# Mutating a minibinder against ferredoxin

The target is ferredoxin from Actinomycetes.

Target sequence: MAEPERWRVAVDRGVCIGSGLCAGTAPERFRLDAARQSHPVEPETEPADTVLAAAESCPVEAITITTADSGEPVFPPEE

Starting binder: SESVEAMVRRKRGIVRRHVDDYIRDNLAKAGSPGARERVYREAEEYARMLYAAIEVAAERVRRRRAR

Backbone model:
């Protein structure tokens, strides 16, 4: 039985400024740690519009999403 | 794909809505004129920081796309 390919969500700690917009947009999918850095609640998750919306909301584009097995970019989209 | 200019407009709109929601929610809880002033001041300083961060991110995207 085929399974939908999961997403791998990563936050670049060198870019994240702790804006909180991802956690405000998708509070079940992102949290800010004690150092005010964003972390996905799960590093791999099923594809979800709310995860994409959170990534899109980041003012500094610190969030990337790739397909977990094949590594294809989901966000930011390729040109 | 989305132009850098469209990305900036989209992100600024998101920030504005988020900040306005924060102001509304926190003004409802403010118990003094001083507390209300702080809500506005802190929210607008935060918004300015995020707008500036969006411009930095826009420059990074431009550089990435130029490769």
């Amino acid at each position: 039985m085929a399974e939908p390919e999961r997403w791998r969500v990563a936050v670049d700690r060198g870019v994240c400024i702790g804006s909180g917009l991802c956690a405000g947009t998708a509070p079940e999918r992102f949290r800010l740690d004690a150092a005010r850095q964003s972390h996905p609640v799960e590093p791999e998750t099923e594809p979800a519009d709310t995860v994409l919306a959170a990534a899109e909301s980041c003012p500094v584009e610190a969030i990337t999403i790739t397909t977990a097995d094949s590594g294809e970019p989901v966000f930011p989209p390729e040109e | 794909s989305e132009s850098v200019e469209a990305m900036v407009r989209r992100k600024r709109g998101i920030v504005r809505r988020h900040v306005d929601d924060y102001i509304r929610d926190n003004l409802a809880k403010a118990g003094s004129p001083g507390a209300r002033e702080r809500v506005y001041r802190e929210a607008e300083e935060y918004a300015r920081m995020l707008y500036a961060a969006i411009e930095v991110a826009a420059e990074r995207v431009r550089r990435r796309r130029a490769r």

All structures and binding effects here are computed predictions, and none has been measured.

1. Q: Would K11M hurt how this binder sticks to the target? A: Yes, it's predicted to hurt. K11, on the binder's first helix, hydrogen-bonds to the backbone of target E56 and C58, rests against P59 and E61, and forms a salt bridge with E61. Methionine has similar reach but no charged amino group, and the variant cannot be placed reliably on the target. The missing polar contacts are the likely reason.

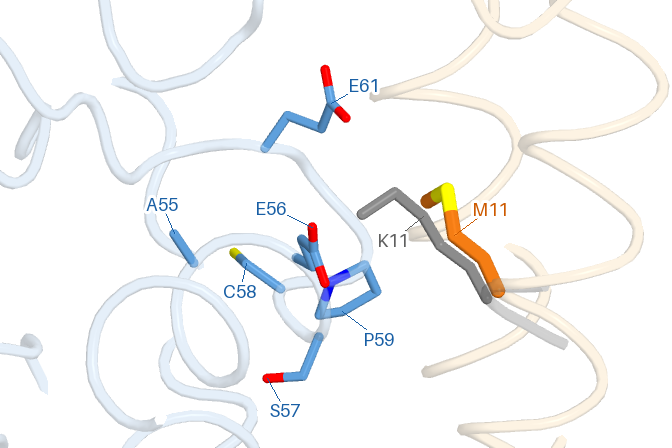
K11M laid onto the earlier design's pose near target E56, C58, P59 and E61, with the old side chain gray, the new one orange and target residues blue. Each close-up shows one of several predicted models, with close polar atoms joined by dashes; only those that persist from model to model count as bonds in the text.

2. Q: Would Y46I be considered an affinity-maturing change? A: No, it erodes predicted affinity. Y46, on the binder's second helix, hydrogen-bonds to the backbone of target S19. Isoleucine is shorter and nonpolar, which may suit that loop poorly, and no convincing bound arrangement emerges.

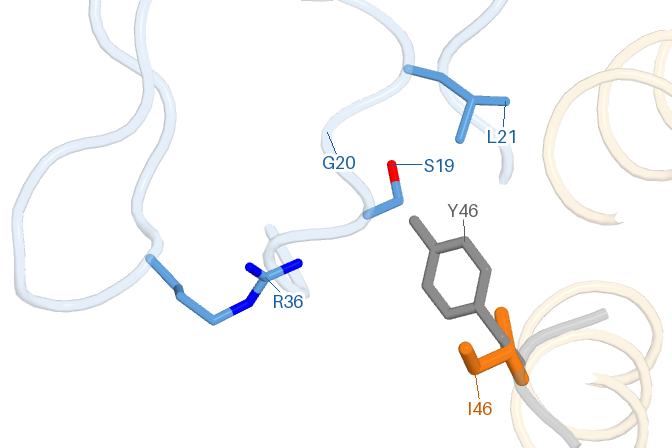
Y46I beside target S19, G20, L21 and R36.

3. Q: Does R60Y weaken or strengthen the binder's association with the target? A: It is predicted to weaken it. Binder R60 reaches from the second helix to hydrogen-bond with the backbone of target V60. A rigid tyrosine ring probably cannot copy that long, flexible donor, and the variant's placement is uncertain.

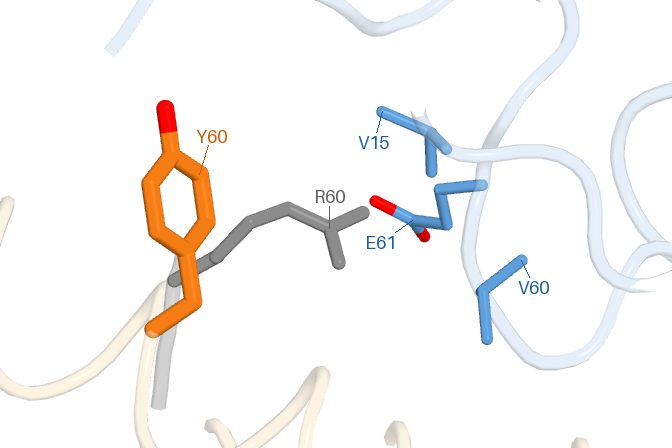
R60Y near target V15, V60 and E61.

4. Q: Would H18N hurt the binder's hold on the target? A: Yes, it's expected to hurt. H18, on the binder's first helix, lies against target L21. Asparagine offers less surface to that leucine than a histidine ring does, a plausible cause, though the modelled complex is too uncertain to show new contacts.

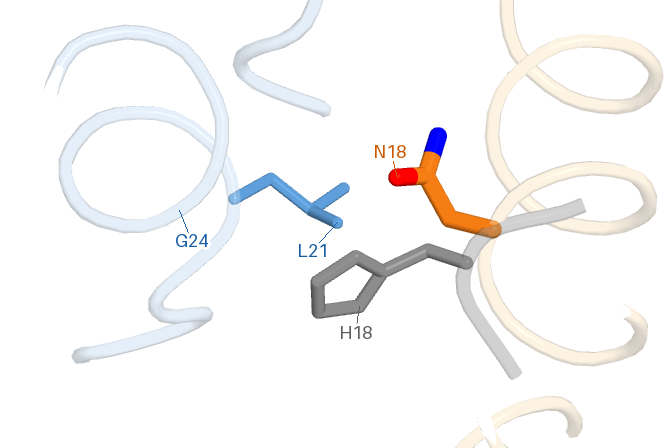
H18N with target L21 and G24.

5. Q: Would V61N count as affinity maturation? A: No, computed affinity falls. Binder V61, late in the second helix, has no consistent target contact, so lost contacts don't explain this. The variant has no dependable binding position, perhaps because asparagine is a poor helix former.

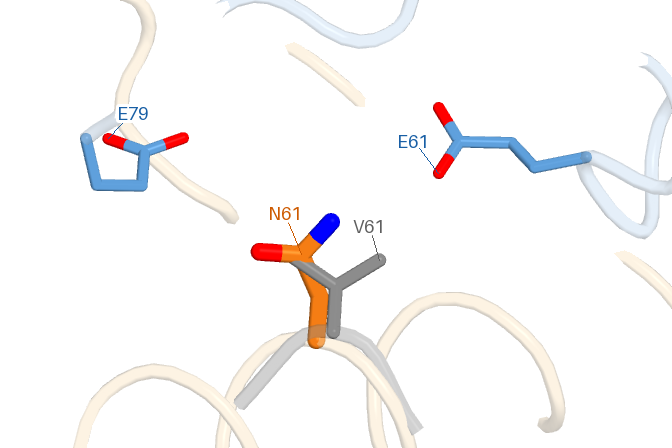
V61N near target E61 and E79.

6. Q: Does A53N weaken or strengthen the association? A: It weakens it in the prediction. A53, on the binder's second helix, just grazes target I17, P59 and V60. Asparagine brings a larger, polar group to these nonpolar neighbours and may crowd them, although no trustworthy pose is available to confirm that.

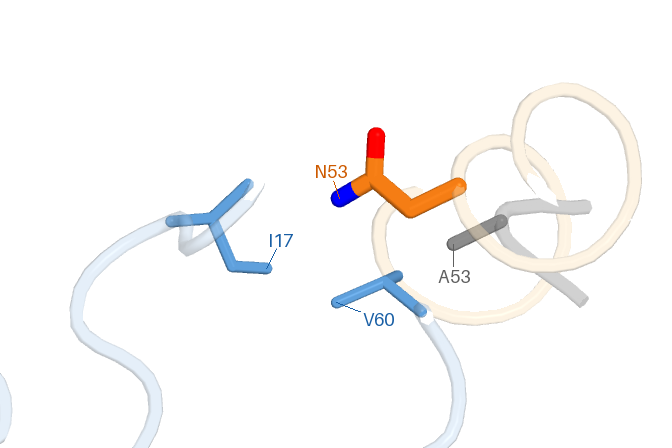
A53N next to target I17 and V60.

7. Q: Would Y46D hurt how the binder sticks? A: No, the prediction shows no real effect. Aspartate gives up the hydrogen bond to target S19 and finds no lasting contact of its own, while binder L50 also stops leaning on S19. The contacts don't explain why these losses are tolerated. The starting design remains the baseline.

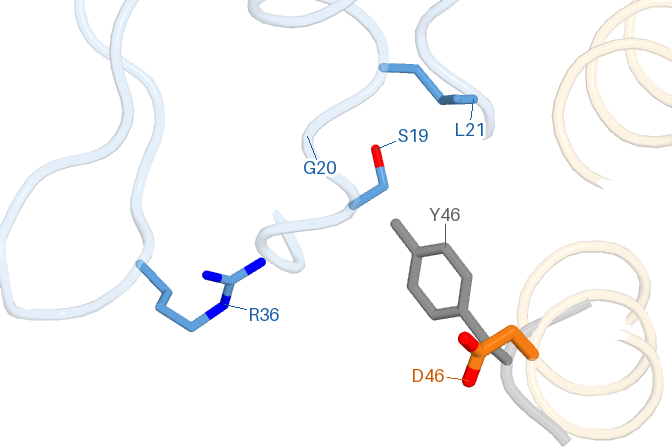
Y46D beside target S19, G20, L21 and R36.

8. Q: Would A57L be considered an affinity-maturing mutation? A: Yes, predicted affinity rises by a large margin. On the binder's second helix, A57 sits against target V60 alone, whereas leucine reaches both V60 and E61. The larger side chain probably buries more of the valine and the carbon stem of the glutamate. A57L joins the baseline.

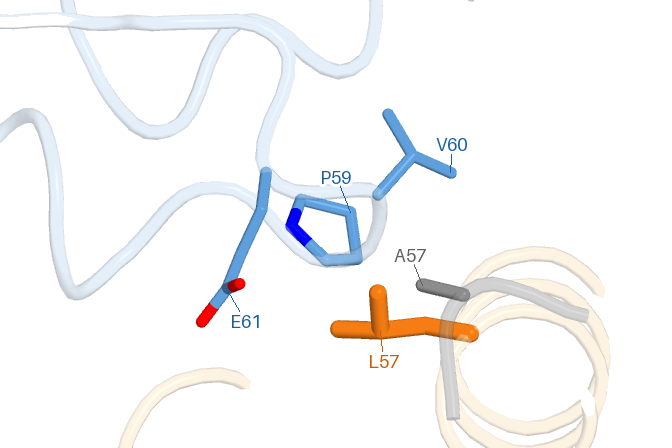
A57L with target P59, V60 and E61.

9. Q: Does K11G weaken or strengthen the association? A: It greatly weakens the modelled association. The lysine's hydrogen bonds to target E56 and C58 disappear, along with its packing and salt bridge at E61. The binder adopts a different pose, with G11 only brushing target L21. Together with K11M, this suggests that the lysine helps set the binder's orientation.

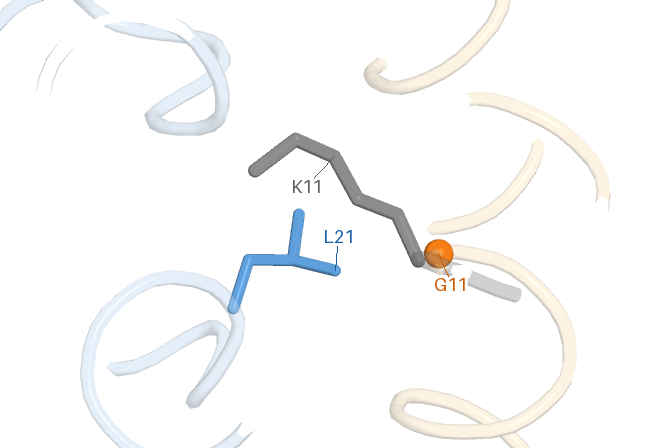
K11G near target L21, with the old binder laid onto the new pose.

10. Q: Would A53G hurt the binder's grip? A: No, it's predicted to help a great deal, actually. Glycine skims target I17, P59 and V60 much as alanine does, and binder H18 loses a contact with target G24, so the contacts don't account for the gain. Glycine usually destabilizes a helix, but here removing a methyl group may let the helix settle more comfortably against the target. The baseline now carries A53G and A57L.

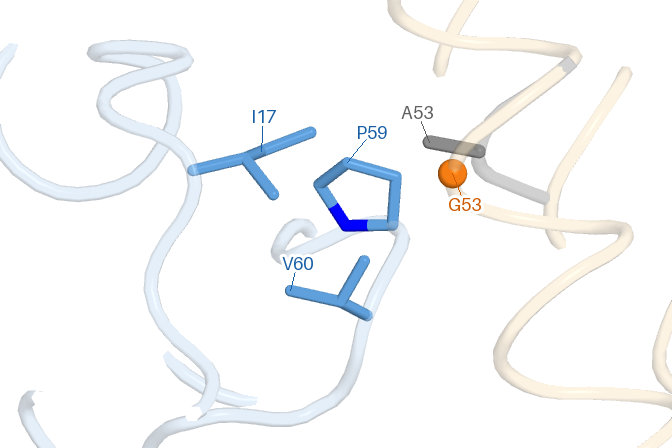
A53G with target I17, P59 and V60.

11. Q: Would R9A be an affinity-maturing change? A: No, predicted affinity stays about flat. Neither arginine nor alanine at this position on the binder's first helix keeps a contact with the target, so the charge appears dispensable. The mutation is not carried forward.

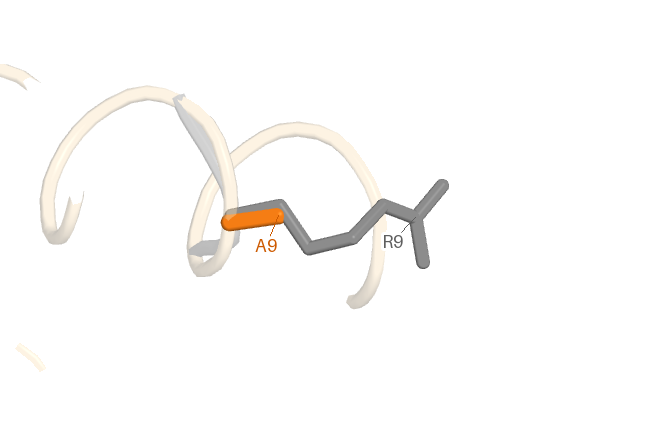
R9A, with no target residue close enough to be drawn.

12. Q: Does I54M weaken or strengthen the association? A: It is expected to weaken it. Binder I54, on the second helix, presses against target P59, and methionine does too. With the partner unchanged, the cause is unclear, but branched isoleucine may fit the proline ring more snugly and give up less freedom on binding.

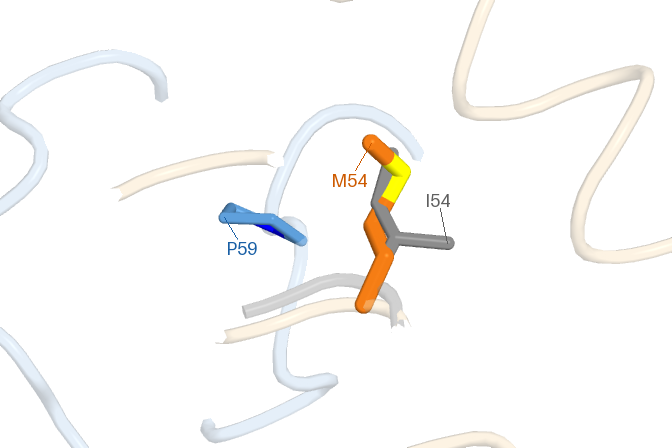
I54M beside target P59.

13. Q: Would R60L hurt how the binder sticks? A: Yes, it's predicted to hurt badly. A leucine side chain cannot donate arginine's hydrogen bond to the backbone of target V60, and it gains no stable contact in exchange. With tyrosine also faring poorly, this position seems to need arginine's reach and polar tip.

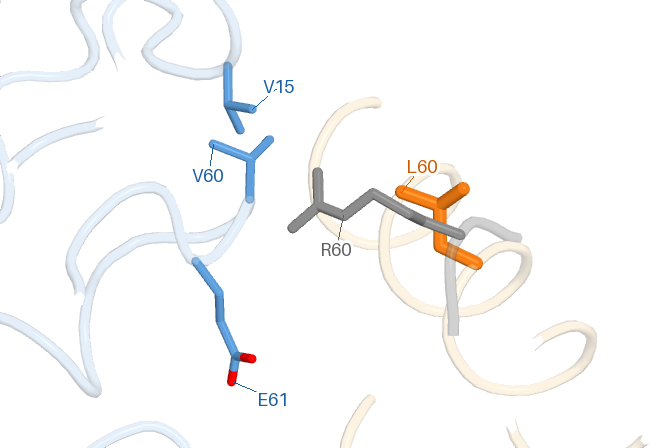
R60L near target V15, V60 and E61.

14. Q: Would Y46N count as affinity maturation? A: No, it sharply erodes computed affinity. The hydrogen bond to target S19 is lost, and asparagine makes no persistent contact, perhaps because it is too short. Length can't be the whole story, since the similarly sized aspartate is tolerated in round 7, albeit on a different baseline.

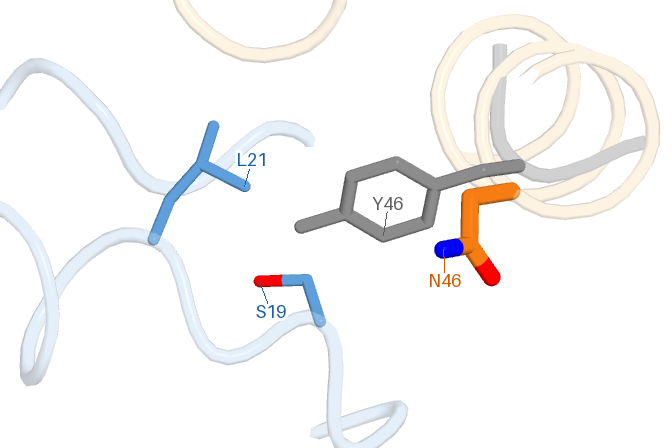
Y46N with target S19 and L21.

15. Q: Does V61A weaken or strengthen the association? A: It weakens it considerably, according to the prediction. In this baseline, binder V61 makes glancing contact with target E79. Alanine loses that, and neighbouring binder R60 loses its hydrogen bond to target V60. The valine may matter indirectly, by keeping this end of the helix in position.

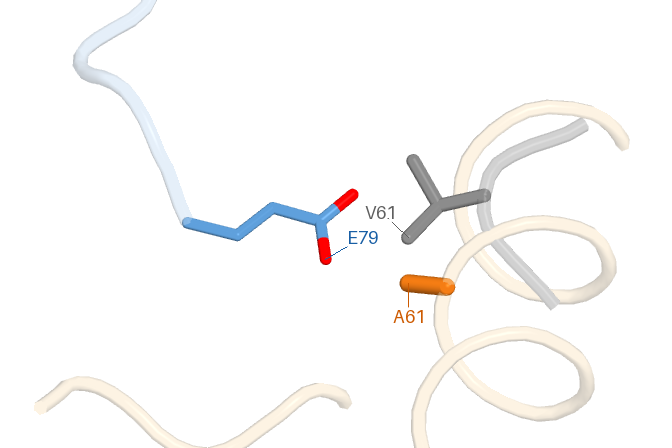
V61A near target E79.

16. Q: Would G53K hurt the binder's hold? A: Yes, the predicted loss is large. Lysine puts a long, charged side chain where glycine lies close to target I17, P59 and V60, and the variant finds no credible docking position. Glycine beats alanine here, and asparagine and lysine both lose ground, which suggests there is very little room.

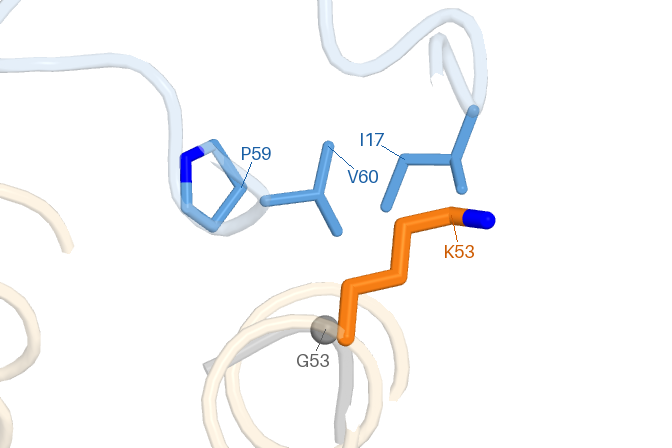
G53K laid onto the earlier design's pose, with target I17, P59 and V60.

17. Q: Would Y46H be considered affinity-maturing? A: No, modelled affinity drops steeply. Histidine keeps an aromatic ring, but only a faint touch on target S19 remains in place of tyrosine's hydrogen bond. A ring alone is apparently not enough on this baseline.

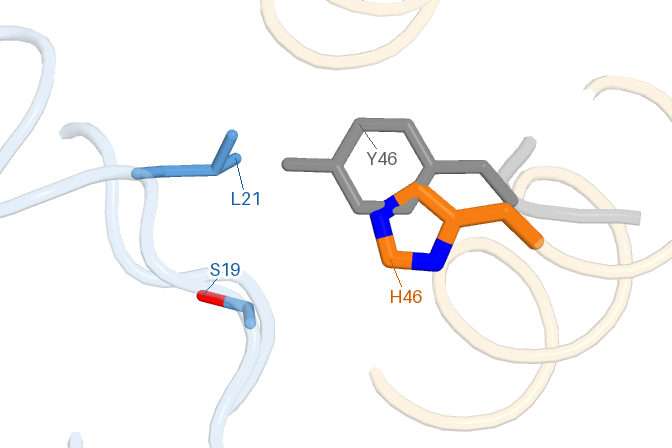
Y46H with target S19 and L21.

18. Q: Does A47L weaken or strengthen the association? A: It is predicted to strengthen it. Neither alanine nor leucine at this second-helix position steadily engages the target. Elsewhere, binder V15 gains a contact with target L21, while binder L50 loses one with target S19. Leucine may adjust how the binder's helices sit together and so reshape the face they present. A47L is kept.

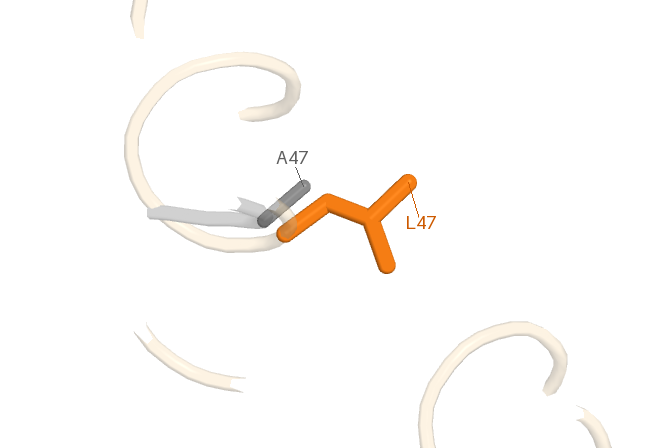
A47L, with no target residue close enough to be drawn.

The best design combines A47L, A53G and A57L. It is predicted to bind far better than the starting design, and its interface is modelled with confidence.

Final binder: SESVEAMVRRKRGIVRRHVDDYIRDNLAKAGSPGARERVYREAEEYLRMLYAGIEVLAERVRRRRAR

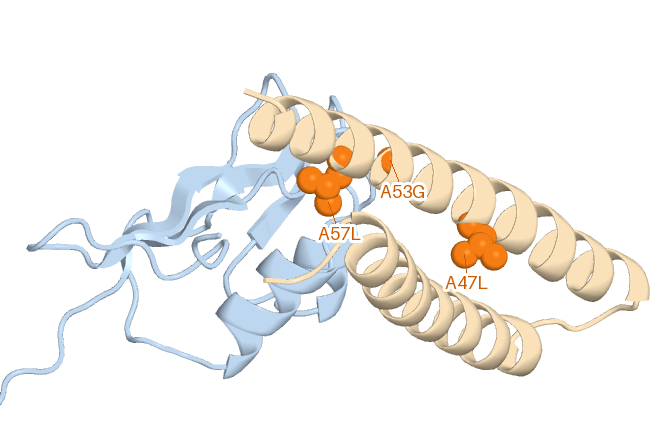
The whole final complex, with the target pale blue, the binder pale orange and the side chains that differ from the start as orange spheres.

The predictions favor a binder that combines polar anchors with close nonpolar packing along the target's stretch from E56 to E61. The anchors are long, positively charged donors: binder K11 for the backbone of target E56 and C58 and the charge of E61, and binder R60 for the backbone of target V60. For packing, they prefer binder I54 against target P59 and binder L57 against target V60 and E61, with glycine at binder position 53.

Around target S19 and L21, they favor keeping the binder's Y46 for its hydrogen bond and H18 for its ring. Binder L47 and V61 are also preferred, despite having little direct contact. Other binder residues complete the final interface but are untested by mutation: V15 and L50 meet target L21, M49 meets target S19, I14 lies on target E56 and S57, and R10 and R65 form salt bridges with target E56 and E79, respectively.

On the binder, the predictions argue against making either anchor uncharged, adding bulk at 53, swapping I54 for methionine, or trading H18 or V61 for the alternatives tried. Replacing Y46 is also risky, since only aspartate breaks even, and it is tested only on the starting design.